The target was a DUF86 domain-containing protein from the Bacteroidota/Chlorobiota group, possibly a single domain of it: MLERLFKLETNIGELEKFQQKYQIDDLKNDLQVQWILRYGLFESIQIVIDISCHLAAKYNLGNAQTYSDCISLLKKEKYLSGEISERLLGMIGLRNILIHEYVAVDIGMLFGLLNHLDDFRQFASEIKDVV

The starting design was a 66-residue minibinder: MISIKELLKKYKGKPEDVAKYLAEHIKNPEEAYMYVLAAAADTKDEDEIKIYAKILELLSELFKKQ

Modelled complex:
């Protein structure tokens, strides 16, 4: 599980570099740049989901039938704060949209979400002692 | 704040009216996006996912005009 946390930190660093390197107009003109953003966000969100559902099972917190159940169980048992739990629900929603409606996702919206990368770090901080 | 599902019910499933409502009541674009995205977290319905994605697109268009 520590390996997944290292990968998450690496991905967040790469997304920060991406945010510094590109502007929104660069994305609109380059499909390959859009792929990097989409996959970087998708993989980072998937790591959060994998860790969350692993912890819910490891500590026997309840029956999780959805990814959102994993987050809700961690919140209920005080492994996650209410604030970060709400933001993670939005991230799970983004992942669901990314896998179903590739061309429907507004690239400006995705780029703007890079302003919230600290949510991933806050998640890691809140669960680091129990992984 | 009224949920995305309640807004869709109120506006008879029209994503245009939902996006307009959200842009009027949530001025920070990323906050409005996250509000819609949170509603997409639990759905397995591809038609609902398409509606949420359309709301996000319309929100982005509305915020560009501000």
């Amino acid at each position: 599980m520590l390996e997944r946390l290292f990968k998450l930190e690496t991905n967040i660093g790469e997304l920060e570099k991406f945010q510094q390197k590109y502007q929104i107009d660069d994305l609109k003109n380059d499909l390959q740049v859009q792929w990097i953003l989409r996959y970087g966000l998708f993989e980072s969100i998937q790591i959060v989901i994998d860790i969350s559902c692993h912890l819910a099972a490891k500590y026997n917190l309840g029956n999780a039938q959805t990814y959102s159940d994993c987050i809700s169980l961690l919140k209920k048992e005080k492994y996650l704060s209410g604030e970060i739990s709400e933001r993670l629900l939005g991230m799970i929603g983004l992942r669901n949209i990314l896998i179903h409606e590739y061309v429907a996702v507004d690239i400006g919206m995705l780029f703007g979400l890079l302003n919230h990368l600290d949510d991933f770090r806050q998640f890691a901080s809140e669960i680091k002692d129990v992984v | 704040m009224i949920s995305i599902k309640e807004l869709l019910k109120k506006y008879k499933g029209k994503p245009e009216d939902v996006a307009k409502y959200l842009a009027e009541h949530i001025k920070n674009p990323e906050e409005a996006y996250m509000y819609v995205l949170a509603a997409a977290a639990d759905t397995k319905d591809e038609d609902e996912i398409k509606i949420y994605a359309k709301i996000l697109e319309l929100l982005s268009e509305l915020f560009k005009k501000q």

The site was a mostly helical surface, where the target's G90 and G93 lay among the hydrophobic L89, I92, L94, I97 and M109, with polar groups supplied by S68, E86, N96, H100, D106 and H116. The binder met it with its third and fourth helices. Below, substituted positions always belong to the binder, and the residues they touch to the target. All structures and binding effects were inferred by computation, and none was measured.

The first variant changed Y to W at position 33 and M to H at position 34, both in helix 3. Y33 had rested on the target's M109, and M34 on R87, G90 and L113. The substitutions boosted predicted affinity. W33 stayed on M109, H34 hydrogen-bonded to E86, and the binder's E30 gained a hydrogen bond to H116. Better polar pairing may explain the gain, though neither substitution was tested alone. This became the working design.

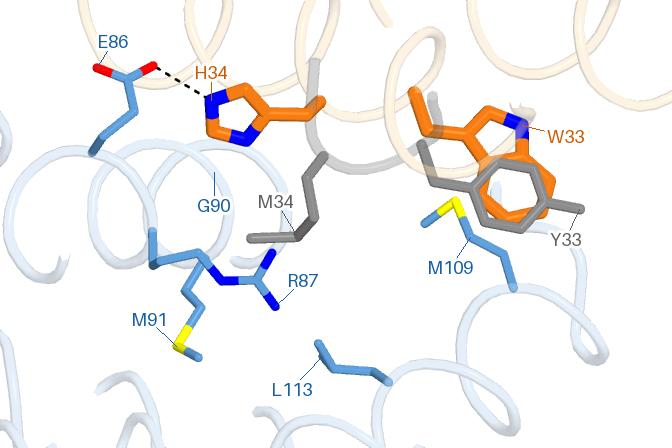
Y to W at position 33 and M to H at 34, with old side chains gray, new ones orange, and target residues, including E86 and M109, blue. Dashes in these pictures mark polar contacts in a single prediction; the discussion ignores those that don't recur across predictions.

Next came L to A at position 37 and E to W at position 46. L37 had lain against G90 and L94, and E46, in helix 4, against H100. In the model, the change seemed to hurt badly. W46 still met H100, but A37 no longer reached L94, probably leaving a hydrophobic gap.

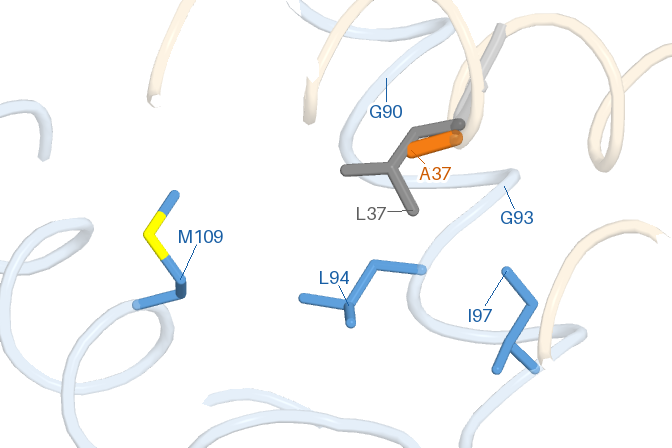
L to A at position 37, beside target G90 and L94.

Another variant changed L to I at position 22, in helix 2 and without lasting target contact, and T to V at position 43, a loop residue grazing the target's T66 and N96. With these, the modelled binder appeared to bind about as tightly. I22 stayed off the target and V43 only brushed N96, suggesting that both were peripheral. Neither was adopted here.

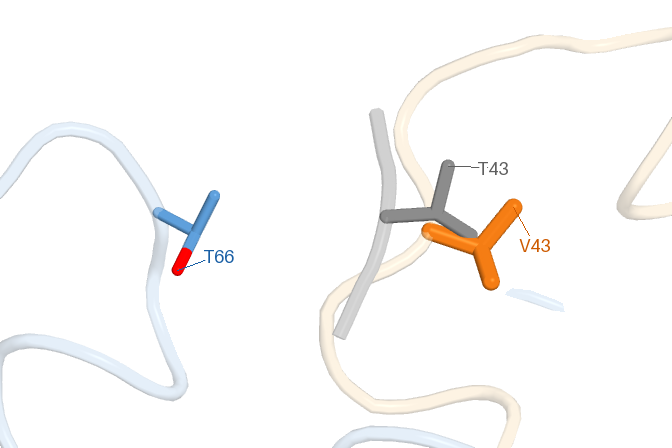
T to V at position 43, beside target T66.

L to Y at position 37 was paired with A to Y at position 53. L37 had covered G90 and L94, and A53, in helix 4, I97 and E101. Should both be made, the prediction ran, recognition would deteriorate sharply. No reliable bound arrangement emerged, perhaps because the rings were too bulky to fit between the helices.

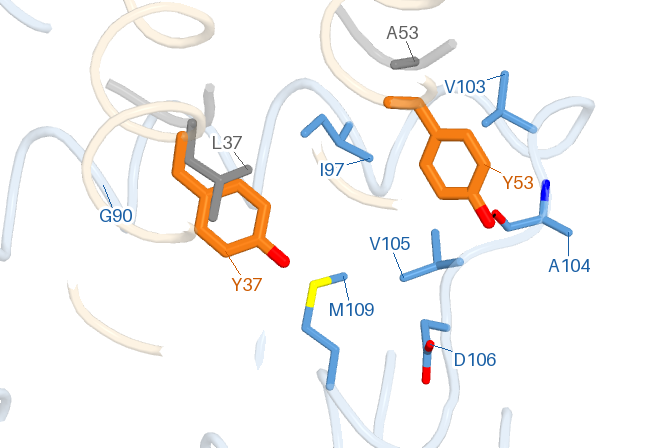
L to Y at position 37 and A to Y at 53, with target G90 and I97.

A to P at position 40 came with K to R at position 44. A40 had sat on G93 and I97, its backbone bonded to N96, while K44 had hydrogen-bonded to the backbone of target Q65. Once these were made, the computed interaction was severely undermined. P40 kept alanine's contacts, but R44 lost its bond, and binder H34 left E86. Proline may also have strained helix 3.

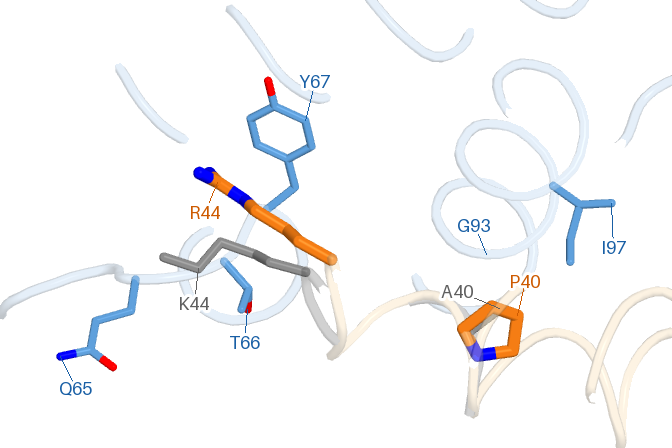
A to P at position 40 and K to R at 44, with target Q65, G93 and I97.

The following variant combined L to R at position 37, A to P at 38, K to Q at 50 and K to E at 64. L37 had contacted G90 and L94, A38 had skimmed L89 and G90, K50 had touched E101, and K64 had formed a salt bridge with D106. The substitutions greatly compromised predicted affinity, and the binder could not be placed with confidence. A buried charge, a helical proline and repulsion from D106 were all plausible causes.

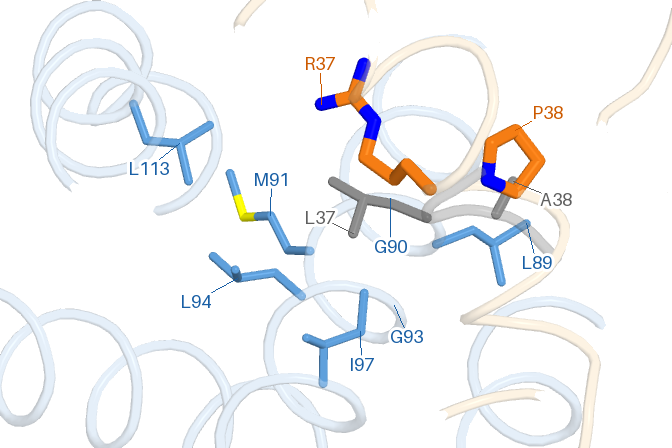
L to R at position 37 and A to P at 38, with target L89, G90 and L94.

Then came E to Q at position 30, L to V at 37, E to Q at 46 and A to M at 53. The old residues had engaged H116, the G90 and L94 patch, H100, and the I97 and E101 patch, respectively. The change seemed to hurt modelled binding severely. No dependable complex was obtained, so a short valine or crowded methionine remained only guesses at the cause.

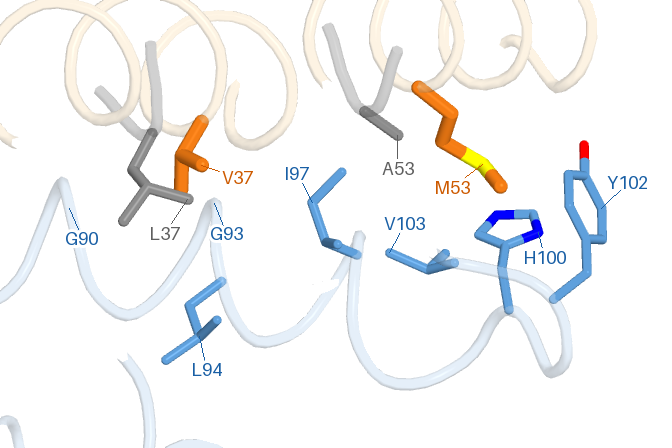
L to V at position 37 and A to M at 53, with target L94, I97 and H100.

E to N at position 30 was combined with A to R at 40, A to S at 53 and L to F at 56. E30 had bonded to H116, both alanines had touched I97, and L56 had leaned on M109. With these, the binder was predicted to bind far less tightly. Its placement was uncertain, possibly because arginine could not fit where alanine had faced G93.

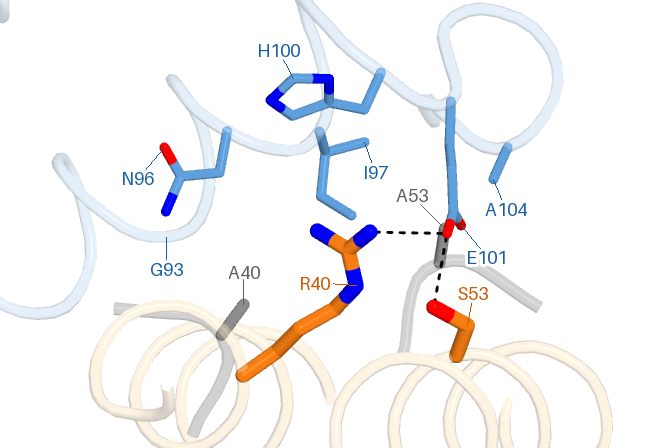
A to R at position 40 and A to S at 53, with target G93, N96 and I97.

A further variant changed W to Y at position 33, L to W at 37, E to N at 46 and I to Y at 49. W33 had touched M109, L37 G90 and L94, E46 H100, and I49 N96, I97 and H100. Recognition was expected to deteriorate greatly should all be made. W37 added a contact with M109 and N46 hydrogen-bonded to H100, but Y49 lost I97, and the binder's H34 and A41 left E86 and L89. The larger rings may have shifted the helices.

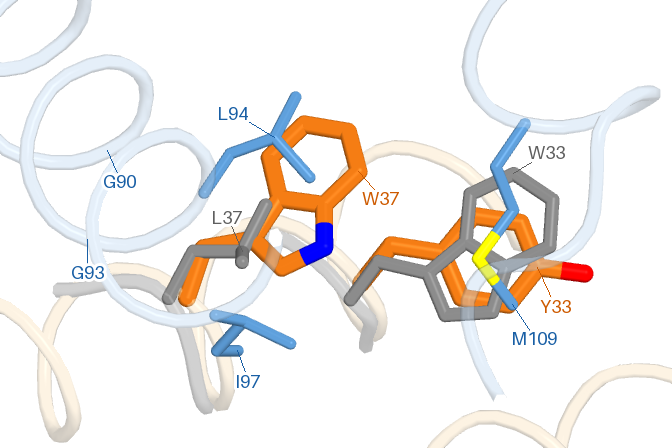
L to W at position 37 and W to Y at 33, with target G90, L94 and M109.

H to Y at position 34 accompanied D to T at 42, I to M at 49 and E to V at 57. H34 and D42 had hydrogen-bonded to E86 and S68, I49 had spanned N96, I97 and H100, and E57 had touched A104. Once these were made, the modelled interaction was badly undermined. M49 and V57 kept the same partners, whereas Y34, now on G90, and T42 lost their hydrogen bonds, which seemed the likelier cost.

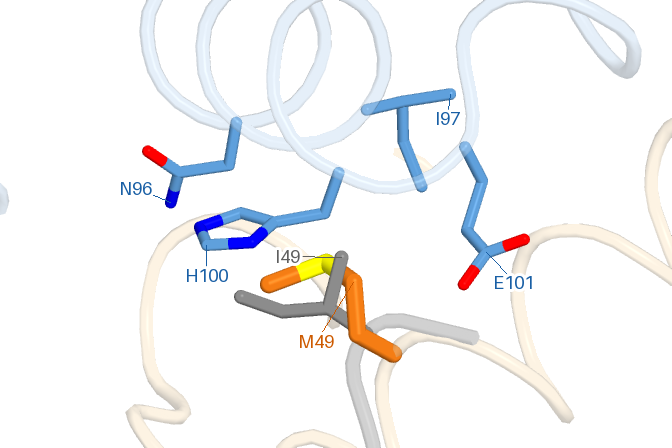
I to M at position 49, with target N96, I97 and H100.

In helix 4, K to R at position 50 joined S to M at position 60. K50 had rested on E101, and S60 had grazed D106. The substitutions heavily compromised computed affinity. Yet R50 formed a salt bridge with E101 and M60 reached M109, so the local contacts did not explain the result. Binder H34 and A41 lost E86 and L89, which may have mattered more.

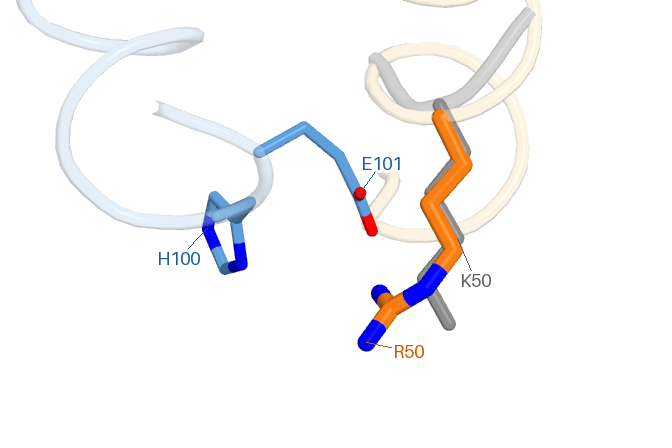
K to R at position 50, with target H100 and E101.

The next variant made W to S at position 33, L to A at 37, I to L at 49 and L to F at 56. W33 and L56 had shared M109, L37 had covered G90 and L94, and I49 N96, I97 and H100. The change seemed very damaging in the prediction. L49 kept its partners and F56 spread over L94, I97, V105 and M109, but S33 lost steady contact and A37 lost L94. Extra packing from helix 4 apparently could not compensate for thinning helix 3.

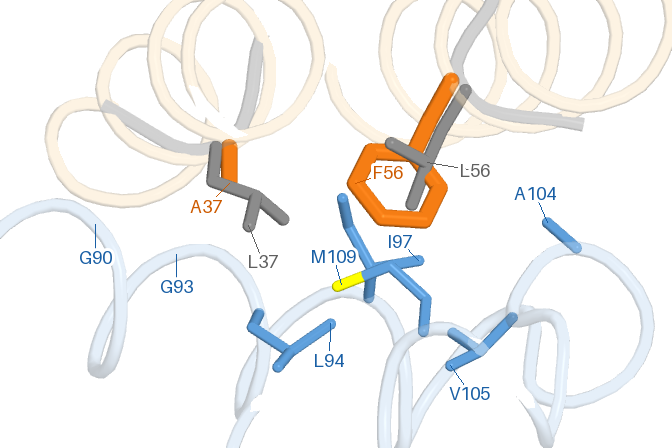
L to A at position 37 and L to F at 56, with target L94, I97 and M109.

E to P at position 30 was tried with E to L at position 57, replacing the partners of H116 and A104. With these, the modelled binder appeared to bind less tightly. L57 still touched A104, but proline's side chain could not hydrogen-bond to H116, the probable cost.

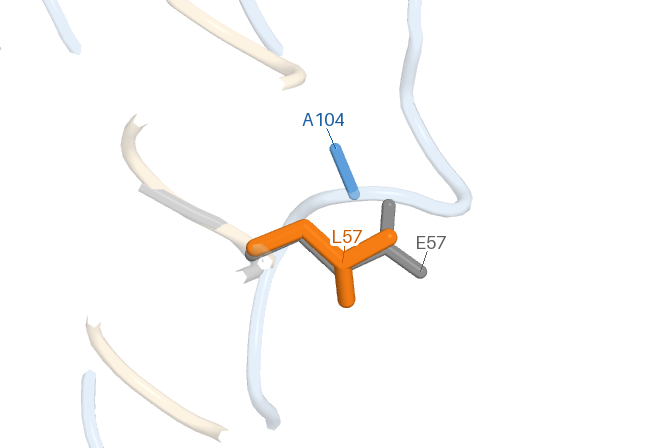
E to L at position 57, beside target A104.

Another combination was E to A at position 30, H to S at 34, A to L at 40 and E to M at 57. E30 and H34 had bonded to H116 and E86, A40 had faced G93 and I97, and E57 A104. Should these be made, predicted recognition would deteriorate steeply. L40 kept its contacts and M57 moved to V105 and D106, but A30 and S34 disengaged, suggesting that both polar anchors were missed.

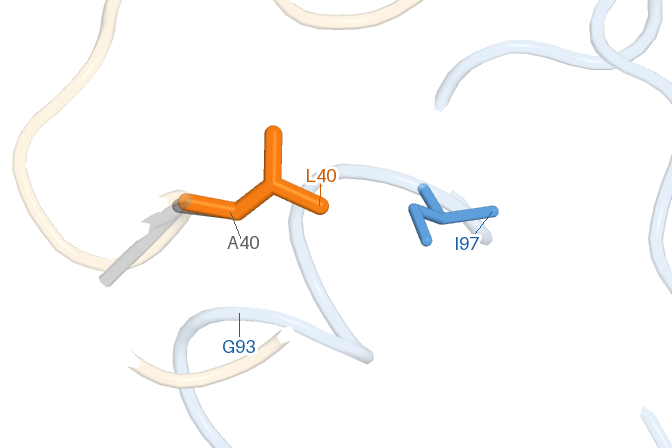
A to L at position 40, with target G93 and I97.

E to S at position 30 came with Y to V at position 52. E30 had bonded to H116, while Y52 had only brushed I97. Once both were made, the computed interaction was weakened. S30 kept the bond and V52 still brushed I97, but binder H34 and A41 lost their bonds to E86 and S68. The shorter serine may have drawn helix 3 out of position.

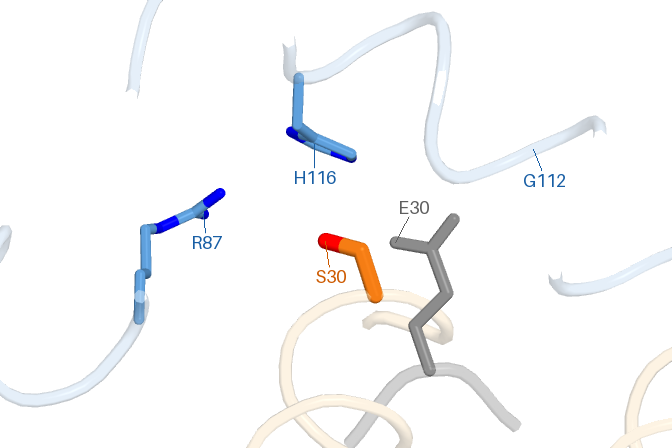
E to S at position 30, with target R87, G112 and H116.

A to S at position 41 was paired with S to R at position 60. A41 had nestled against L89 and I92, its backbone bonded to S68, and S60 had skimmed D106. The substitutions compromised predicted affinity. R60 gained a salt bridge with D106, but the S68 bond disappeared, and serine's hydroxyl probably suited its hydrophobic neighbours poorly.

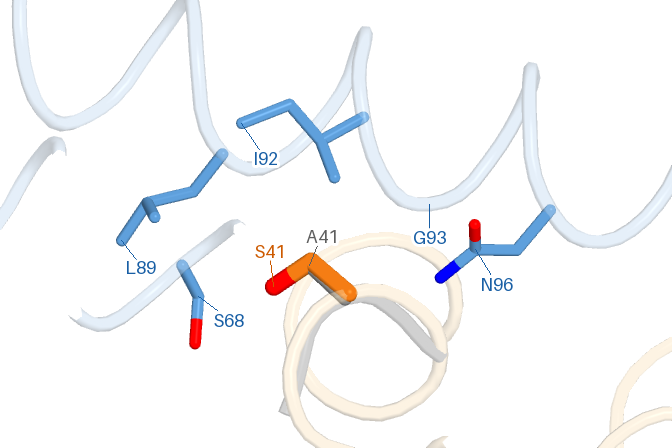
A to S at position 41, with target S68, L89 and I92.

W to F at position 33 joined S to Q at position 60. W33 had lain on M109, and S60 had scarcely reached D106. The change seemed to do little to modelled binding, and the working design stood. F33 retained M109, suggesting that a smaller ring could serve. Q60 hydrogen-bonded to the target backbone at A104 and D106, without evident net benefit.

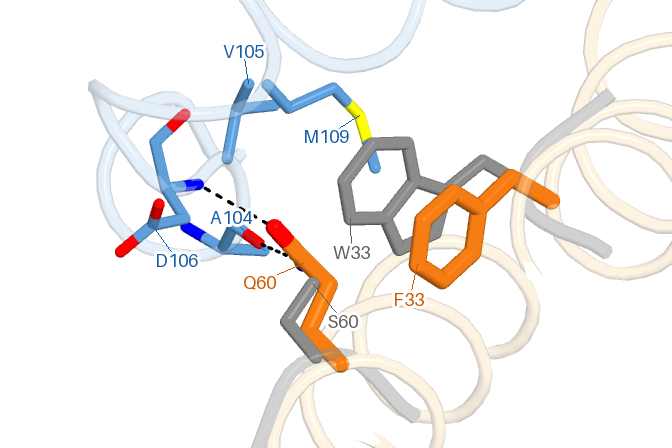
W to F at position 33 and S to Q at 60, with target A104, D106 and M109.

E to A at position 30 was combined with L to Y at 37, A to P at 38 and E to L at 46. E30 had bonded to H116, L37 had met G90 and L94, A38 had grazed L89 and G90, and E46 had touched H100. With these, the binder was predicted to bind much less tightly. No trustworthy complex emerged, perhaps because tyrosine and proline disturbed the fit of helix 3.

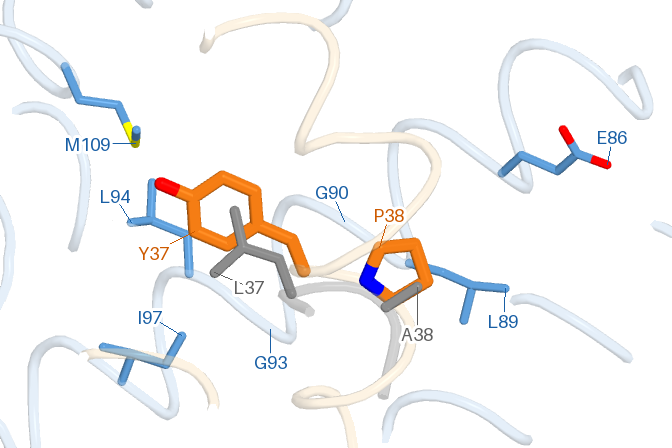
L to Y at position 37 and A to P at 38, with target L89, G90 and L94.

I to L at position 2 came with A to V at 38, T to V at 43 and E to I at 57. I2 had made no lasting contact, A38 had grazed L89 and G90, T43 the target's T66 and N96, and E57 had touched A104. Should these be made, the prediction ran, recognition would improve. V38 settled on L89 and I57 covered both A104 and V105, while L2 and V43 stayed peripheral. Added hydrophobic packing was the likely benefit, though no substitution was isolated, and other hydrophobic residues at 57 had appeared in poorer variants. All four were kept.

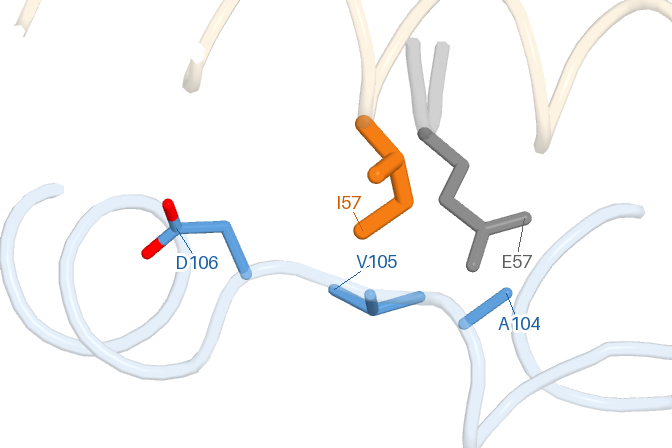
E to I at position 57, with target A104, V105 and D106.

That variant, which also carried W33 and H34, was predicted to be the best overall: MLSIKELLKKYKGKPEDVAKYLAEHIKNPEEAWHYVLVAAADVKDEDEIKIYAKILILLSELFKKQ

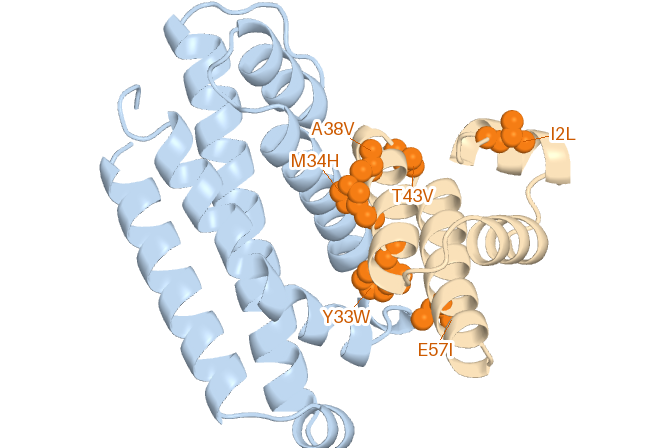
The final complex, with the target pale blue, the binder pale orange and side chains that differ from the start as orange spheres.

For this target, the predictions favored a close-fitting hydrophobic centre: leucine at binder position 37 over the target's G90 and L94, alanines at 40, 41 and 53 against G93, I92 and I97, and isoleucine at 49 across N96, I97 and H100. Around it, they favored an aromatic ring at 33 on M109, and valine at 38 with isoleucine at 57 to cover L89, A104 and V105. The preferred polar anchors were the binder's E30, H34, D42 and K64, paired with the target's H116, E86, S68 and D106.

Because substitutions always came in groups, these preferences remained inferences. The predictions argued against replacing L37, enlarging the central alanines, putting proline in helix 3, or gaining a salt bridge at the expense of existing packing and hydrogen bonds.